Researcher: The target is a serine/threonine protein kinase from Mycobacteriaceae, and the sequence may cover only one domain of it.
Target: MPAQPHTRRTVRARTAVGFLGAAGALAIASPAAAQPNIATDHNGYVGTAAYCQGSAAAVAFGRTTEALVAICKAPDGELQYRGVRLSDESALMLTATADDSGGFTAANGDVVYDVSSAELLVAEGGKTLHRQPMLQYYAPNNDWSSD
Starting binder, a 94-residue minibinder: EDVAEQVRDYRREFRELAQRSPEEAQEYLEEGIEFFREYEEEIFEEIERLPDRRLQRRVRRKANRALRKLFRSEDDQREFNDALVDLQLALQFL

In silico complex, binder last:
Amino acid sequence: MPAQPHTRRTVRARTAVGFLGAAGALAIASPAAAQPNIATDHNGYVGTAAYCQGSAAAVAFGRTTEALVAICKAPDGELQYRGVRLSDESALMLTATADDSGGFTAANGDVVYDVSSAELLVAEGGKTLHRQPMLQYYAPNNDWSSD
Amino acid sequence: EDVAEQVRDYRREFRELAQRSPEEAQEYLEEGIEFFREYEEEIFEEIERLPDRRLQRRVRRKANRALRKLFRSEDDQREFNDALVDLQLALQFL
Repeated sequence: MPAQPHTRRTVRARTAVGFLGAAGALAIASPAAAQPNIATDHNGYVGTAAYCQGSAAAVAFGRTTEALVAICKAPDGELQYRGVRLSDESALMLTATADDSGGFTAANGDVVYDVSSAELLVAEGGKTLHRQPMLQYYAPNNDWSSD
Repeated sequence: EDVAEQVRDYRREFRELAQRSPEEAQEYLEEGIEFFREYEEEIFEEIERLPDRRLQRRVRRKANRALRKLFRSEDDQREFNDALVDLQLALQFL
């Protein structure tokens, strides 16, 4: 068994950080494999930036062919959009607002992100850049409407 | 710019390793703490180049908090991952 050092030892094996990740990641990063399995819990996609950390709670999260998204609500009621691009796991965090249709909107300058149970829509200056159907959509804290 | 990509790539590789082998992920975590201890200066140099003083102070505060979490995470792979996510998001404006 290739037992690695105890968690209390900070002995660095090598400075091959870039080697270990870069070589494998770059070679595997040819066309993105469609929809790798990513575990979820009540707060989003575990281990990714599309996850509501700390005291924030997910009010929605979902996945398209190219993206993960999460809408996180802070204890003070503020909403936060977290988007992840699946091909390279780049991430973006923006202030979000709820819309009248049960969806959410976030903006980064001229780029607007609309999240709904049906799709992720990205537009710039009013021009649609991407429209991607939601393949998964969860609303773990949005079940009060029958009260 | 370049620092933000390095952080993103480190976090992605860590997550992938953690799925395959907690033991390899632990080694990568330990290497990462050493790496980011040295890389910290470069990160803050990039933050200091931000022209908006209010944004700069906010990014510096968030990056510093994330790095402190990362440096204390030697025994906690979830905390290490969370710290990298925090750092990645703090640097999104670079």
No laboratory measurements stand behind this discussion; the structures and the effects on binding are all computational predictions. The first mutation is Glu13→Trp, on the binder's helix 1. Glu13 has no steady contact with the target. How does predicted affinity change?

Modeller: Predicted affinity falls, and by a large margin, so the starting design remains the incumbent. The model gives no trustworthy placement for Trp13, so there are no new contacts to interpret. One possibility is that a large, nonpolar ring is poorly accommodated where a small acid sat, but the contacts can't confirm it.

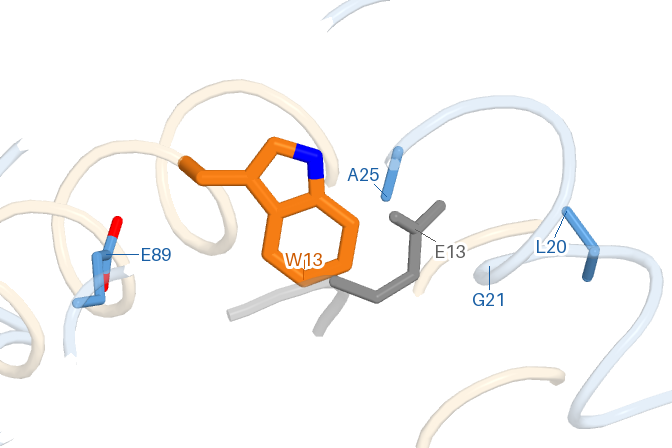
Glu13→Trp, with the old side chain gray, the new one orange and the target's Leu20, Gly21, Ala25 and Glu89 blue, the variant being laid onto the earlier design's pose. Here and below, any dashes link polar atoms that lie close in one sampled model; the text goes by what most predictions agree on, which may be fewer bonds.

Researcher: Next is Gln92→Met, in the loop after helix 4. The binder's Gln92 side chain hydrogen-bonds to the backbone of the target's Met93. Compared with the incumbent, which is predicted to bind more tightly?

Modeller: Neither; the two look equivalent, and the incumbent stays. Met92 gives up the hydrogen bond and rests against the target's Leu92 and Met93 instead, in a slightly different pose. A likely reading is that nonpolar contact roughly repays the lost polar one.

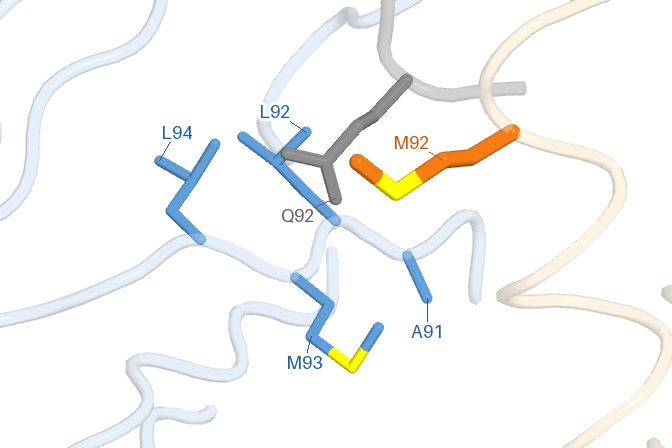
Gln92→Met beside the target's Ala91, Leu92, Met93 and Leu94.

Researcher: Please excuse the basic question, but what does Arg8→Glu do to predicted affinity? Arg8, on the binder's helix 1, forms a salt bridge with the target's Asp88 and also lies against Glu89.

Modeller: It reduces it, plainly, and the incumbent is kept. The pose shifts, and Glu8 finds a hydrogen bond to the backbone of the target's Ser90 and some contact with that residue. It also puts a negative charge close to Asp88, which is negative too. Swapping attraction for repulsion is the probable cause, and the new hydrogen bond doesn't seem to compensate.

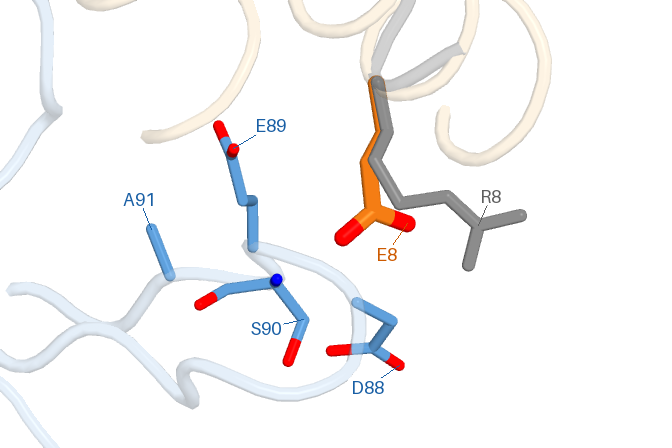
Arg8→Glu near the target's Asp88, Glu89, Ser90 and Ala91, with the old binder laid onto the new pose.

Researcher: In which direction does Glu74→Met push predicted binding? Glu74 is in a binder loop and has no steady contact with the target.

Modeller: Nowhere; it stays put, and so does the incumbent. Met74 doesn't reach the target either, although the pose moves somewhat. With no contact before or after, a small effect is unsurprising.

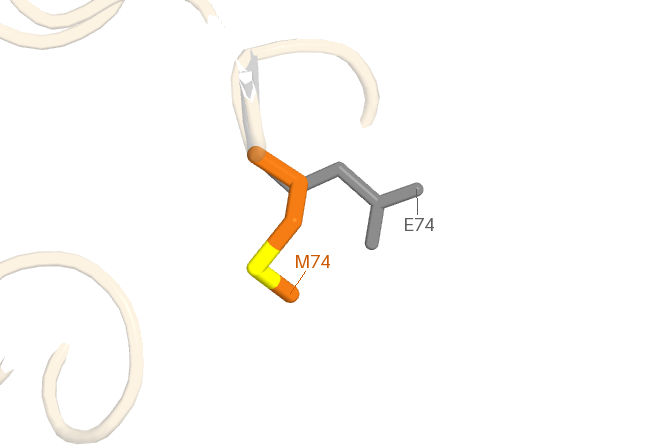
Glu74→Met, with the old binder laid onto the new pose and no target residue close enough to be drawn.

Researcher: Back to helix 1 for Arg11→Tyr. The binder's Arg11 hydrogen-bonds to the backbone of the target's Gly47 and forms a salt bridge with Glu89. What happens to predicted affinity?

Modeller: Predicted affinity falls, a plain loss, and the incumbent holds its place. Tyr11 keeps the hydrogen bond to Gly47's backbone and lies against Glu89, but the salt bridge is gone. The shifted pose also costs neighbours: the binder's Arg8 loses its contact with Glu89, and Arg15 loses contact with Gly47 and Thr48. Val85 gains Thr48. The bulky ring may be disturbing this crowded stretch, though the contacts don't isolate that from the loss of charge.

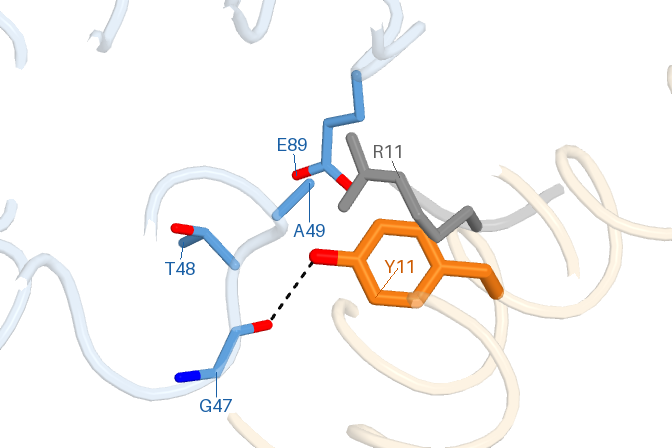
Arg11→Tyr beside the target's Gly47, Thr48, Ala49 and Glu89.

Researcher: Now Tyr10→Ala, also on helix 1. Tyr10 makes no steady contact with the target. Which is predicted to bind more tightly, this variant or the incumbent?

Modeller: Neither has a clear edge, so the incumbent stays. Ala10 only grazes the target's Val11. Around it, the binder's Tyr28 and Phe36 now meet Val11 and Phe35 meets Thr10, while Arg15 loses Thr48. These gains and losses may roughly cancel.

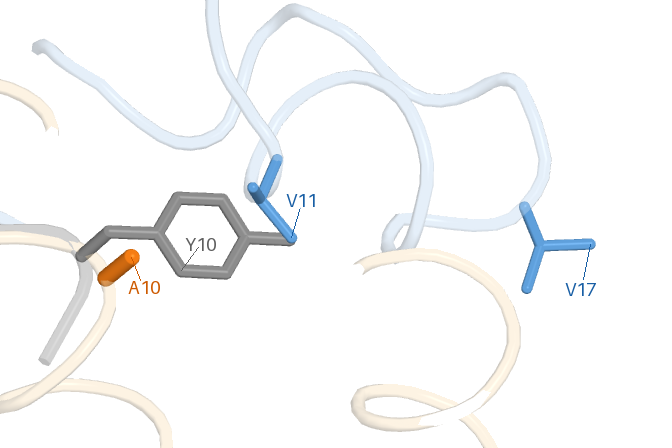
Tyr10→Ala with the target's Val11 and Val17.

Researcher: A second mutation at position 11: Arg11→His. The starting point is the same, with Arg11 hydrogen-bonded to Gly47's backbone and paired with Glu89. What does it do to predicted affinity?

Modeller: It raises it, plainly, and this variant becomes the new incumbent. His11 keeps the hydrogen bond to Gly47's backbone but drops the salt bridge with Glu89. Elsewhere, the backbone hydrogen bond from the binder's Asp82 to Gln53 is lost as the pose shifts. On contacts alone this looks like a loss, so they don't explain the gain. Taken with the tyrosine result, it suggests that a smaller polar ring suits this spot better than a larger one, and that the salt bridge isn't essential.

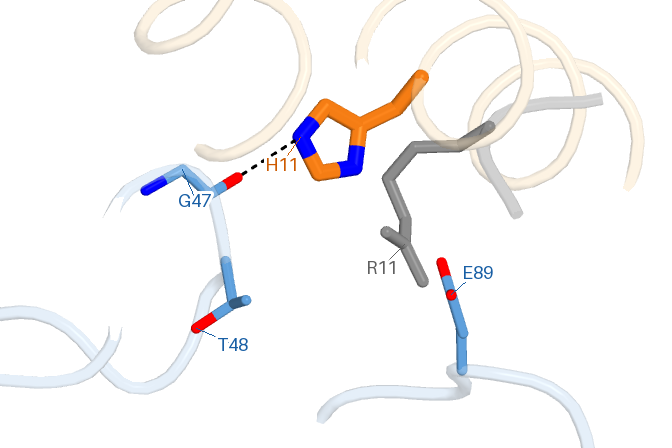
Arg11→His beside the target's Gly47, Thr48 and Glu89.

Researcher: With His11 in place, consider Asp76→Asn, in a binder loop. Asp76 has no steady contact with the target. Which way does predicted binding move?

Modeller: Downward, plainly, and the His11 design remains the incumbent. Asn76 doesn't touch the target either. The mutation removes a negative charge, and in the shifted pose the binder's Asp82 loses its contact with Gln53. That loss may contribute, but the effect is indirect and the contacts leave most of it unexplained.

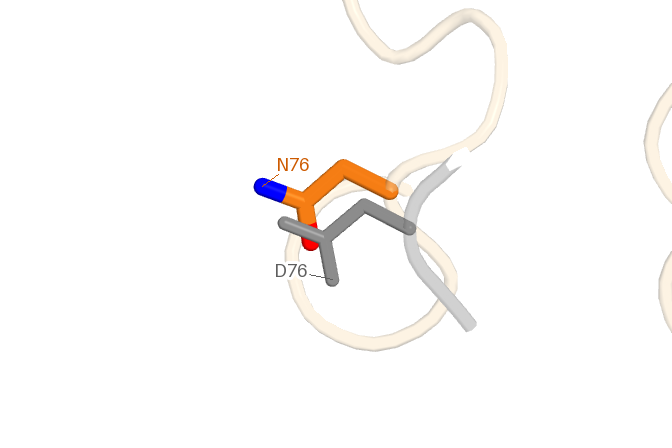
Asp76→Asn, with no target residue close enough to be drawn.

Researcher: Next, Phe35→Lys on helix 2. In the incumbent, Phe35 has no steady contact with the target. How does predicted affinity respond?

Modeller: Predicted affinity falls, again plainly, and the incumbent is unchanged. Lys35 just brushes the target's Phe19 in a shifted pose. A charged chain in place of an aromatic one gains little from such a nonpolar neighbour, which may be part of the reason.

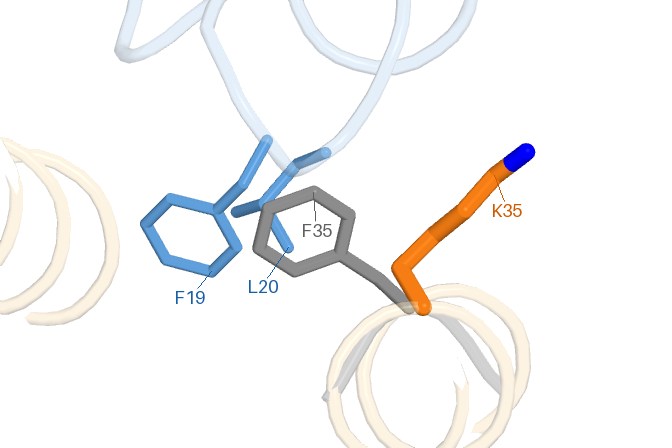
Phe35→Lys near the target's Phe19 and Leu20, with the old binder laid onto the new pose.

Researcher: On helix 4, Leu89→Lys. The binder's Leu89 lies against the target's Ala91, Leu92 and Met93. Which is predicted to bind more tightly, the variant or the incumbent?

Modeller: The incumbent does, by a large margin, and it carries on. The model can't place Lys89 with confidence, so its new contacts are unknown. The old ones are informative: Leu89 sits on a nonpolar patch, and a positive charge there would probably be costly to bury.

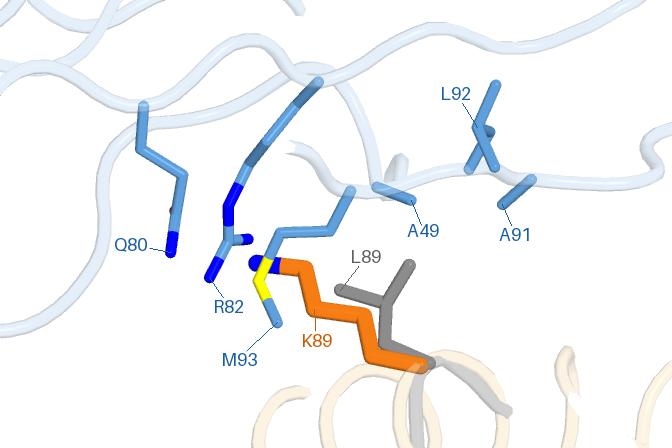
Leu89→Lys with the target's Ala49, Gln80, Arg82, Ala91, Leu92 and Met93, the variant being laid onto the earlier design's pose.

Researcher: This may be elementary, but what does Phe35→Tyr do to predicted affinity? It is the same helix 2 position as the lysine variant, and Phe35 still has no steady contact with the target.

Modeller: It leaves it about the same, so the incumbent stays. Tyr35 lightly touches the target's His6 and Thr7, in a shifted pose. Set beside the lysine variant, this suggests that position 35 tolerates a change that keeps the aromatic ring better than one that replaces it with a charge.

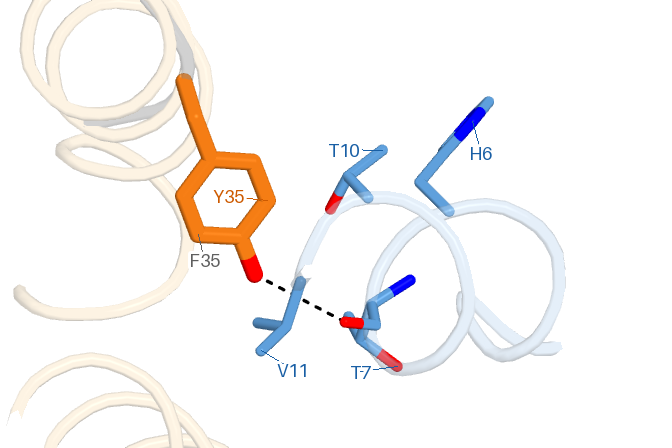
Phe35→Tyr near the target's His6, Thr7, Thr10 and Val11, with the old binder laid onto the new pose.

Researcher: In which direction does Ser21→Asn push predicted binding? Ser21 is in a binder loop, without a steady target contact.

Modeller: Neither up nor down to any clear degree, and the incumbent is retained. Asn21 makes no steady contact with the target, though the pose shifts. One small polar residue replaces another away from the interface, which fits a minimal effect.

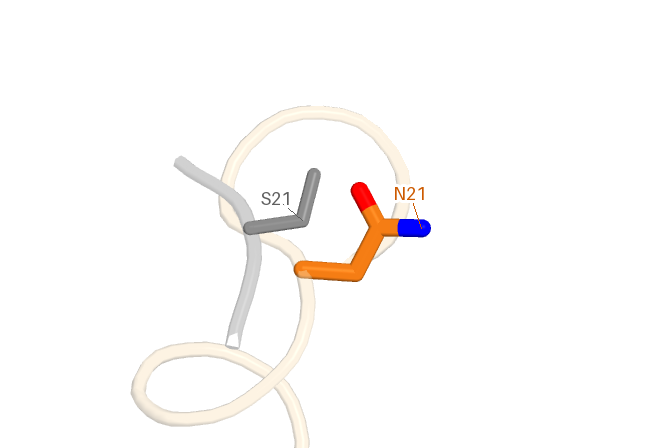
Ser21→Asn, with no target residue close enough to be drawn.

Researcher: Then Tyr39→Val on helix 2. Tyr39 makes no steady contact with the target in the incumbent. What is the change in predicted affinity?

Modeller: Predicted affinity drops sharply, and the incumbent stays. Val39 has no steady target contact either, but the pose shifts and the damage appears on helix 4: the binder's Leu89 loses Leu92, and Asp82 loses its contact with Gln53. Asp86 gains a hydrogen bond to Gln53. Losing a large aromatic side chain may unsettle the binder's position, but the contacts don't show how.

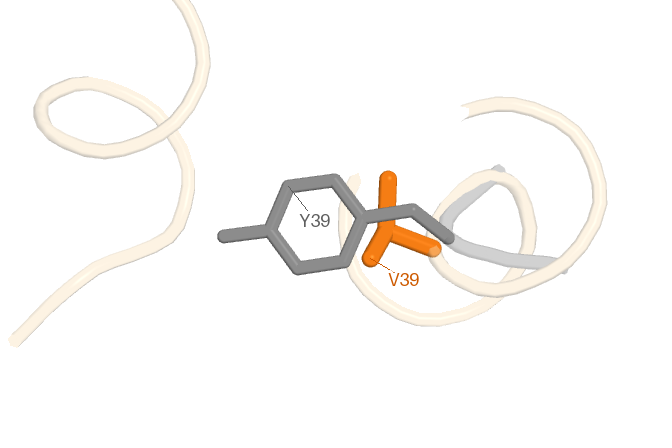
Tyr39→Val, with the old binder laid onto the new pose and no target residue close enough to be drawn.

Researcher: One position earlier, Glu38→His. Glu38 has no steady contact with the target. Does the variant or the incumbent come out as the tighter predicted binder?

Modeller: They look equivalent, so the incumbent is kept. His38 makes no steady target contact, and the pose shifts. The contacts offer nothing further to explain.

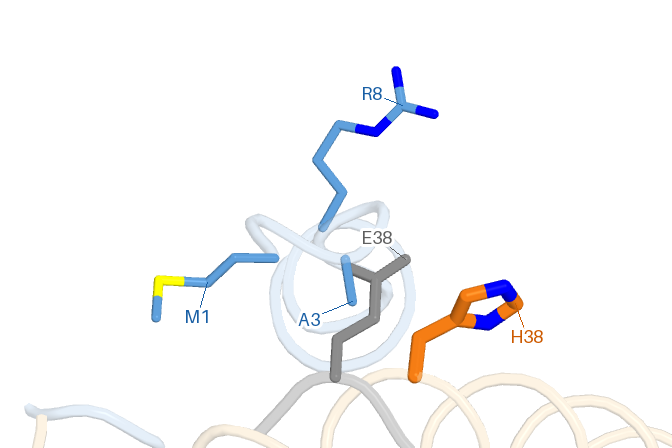
Glu38→His with the target's Met1, Ala3 and Arg8.

Researcher: Back to position 89, now with Leu89→Phe. Leu89 rests on the target's Ala91, Leu92 and Met93. What does this mutation do to predicted affinity?

Modeller: It raises it, plainly, and the variant replaces the incumbent. Phe89 keeps those three contacts and adds Ala49 and Arg82. In the shifted pose, the binder's His11 also meets Thr48, Tyr39 meets Arg9, and Glu42 forms a salt bridge with Arg9. Gln88 loses its hydrogen bond to Glu89's backbone. The larger nonpolar ring probably covers more of the patch, in keeping with the poor showing of lysine here.

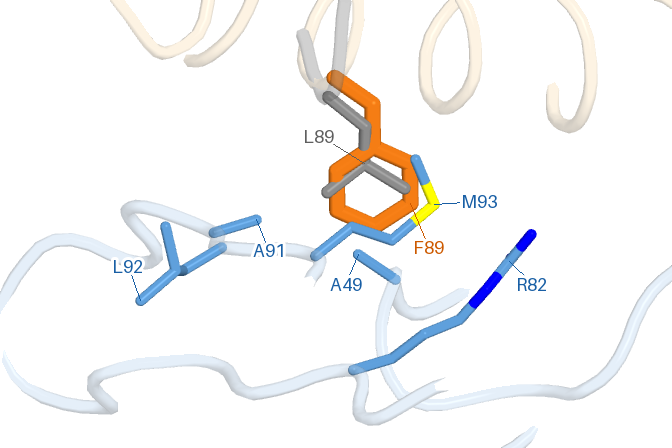
Leu89→Phe over the target's Ala49, Arg82, Ala91, Leu92 and Met93.

Researcher: Which design is the best overall, and how does it compare with the start?

Modeller: It is the starting design with Arg11→His plus Leu89→Phe, and it is predicted to bind far more tightly than the start. The model is confident in its interface.
Final binder: EDVAEQVRDYHREFRELAQRSPEEAQEYLEEGIEFFREYEEEIFEEIERLPDRRLQRRVRRKANRALRKLFRSEDDQREFNDALVDLQFALQFL

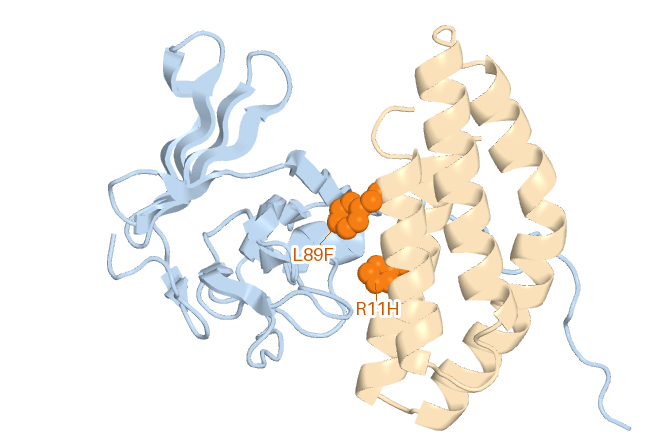
The whole final complex, with the target pale blue, the binder pale orange and the side chains that differ from the start shown as orange spheres.

Researcher: What, then, does this target want from a binder?

Modeller: The predictions favor a nonpolar, preferably aromatic side chain at position 89, set against Ala49, Arg82, Ala91, Leu92 and Met93. A lysine there is best avoided. Position 92, at the edge of the same patch, seems to accept either a hydrogen-bonding glutamine or a nonpolar methionine.

On helix 1, position 8 faces acidic Asp88 and Glu89, so the predictions favor a positive side chain over a negative one. Arg15 keeps a salt bridge with Glu89 in the final design, but it is never varied, so its importance is untested. Position 11 favors histidine, which reaches Gly47's backbone, over arginine or tyrosine. Tryptophan at position 13 is predicted to be very harmful, for reasons that remain unclear.

On helix 2, it looks wise to keep the aromatics: Tyr39 should not be cut down to valine, and position 35 takes tyrosine but not lysine. In the final design both Phe35 and Tyr39 lie against the target's Arg9, with Glu42 adding a salt bridge to it.

Helix 4 also meets the target through Asn81 at Gly47, Asp82 at Gln53 and Val85 at Ala49; none of these is varied here. Finally, a residue without target contacts isn't automatically free to change. Positions 21, 38 and 74 tolerate the mutations tried, while Asp76→Asn is predicted to weaken binding without touching the target at all.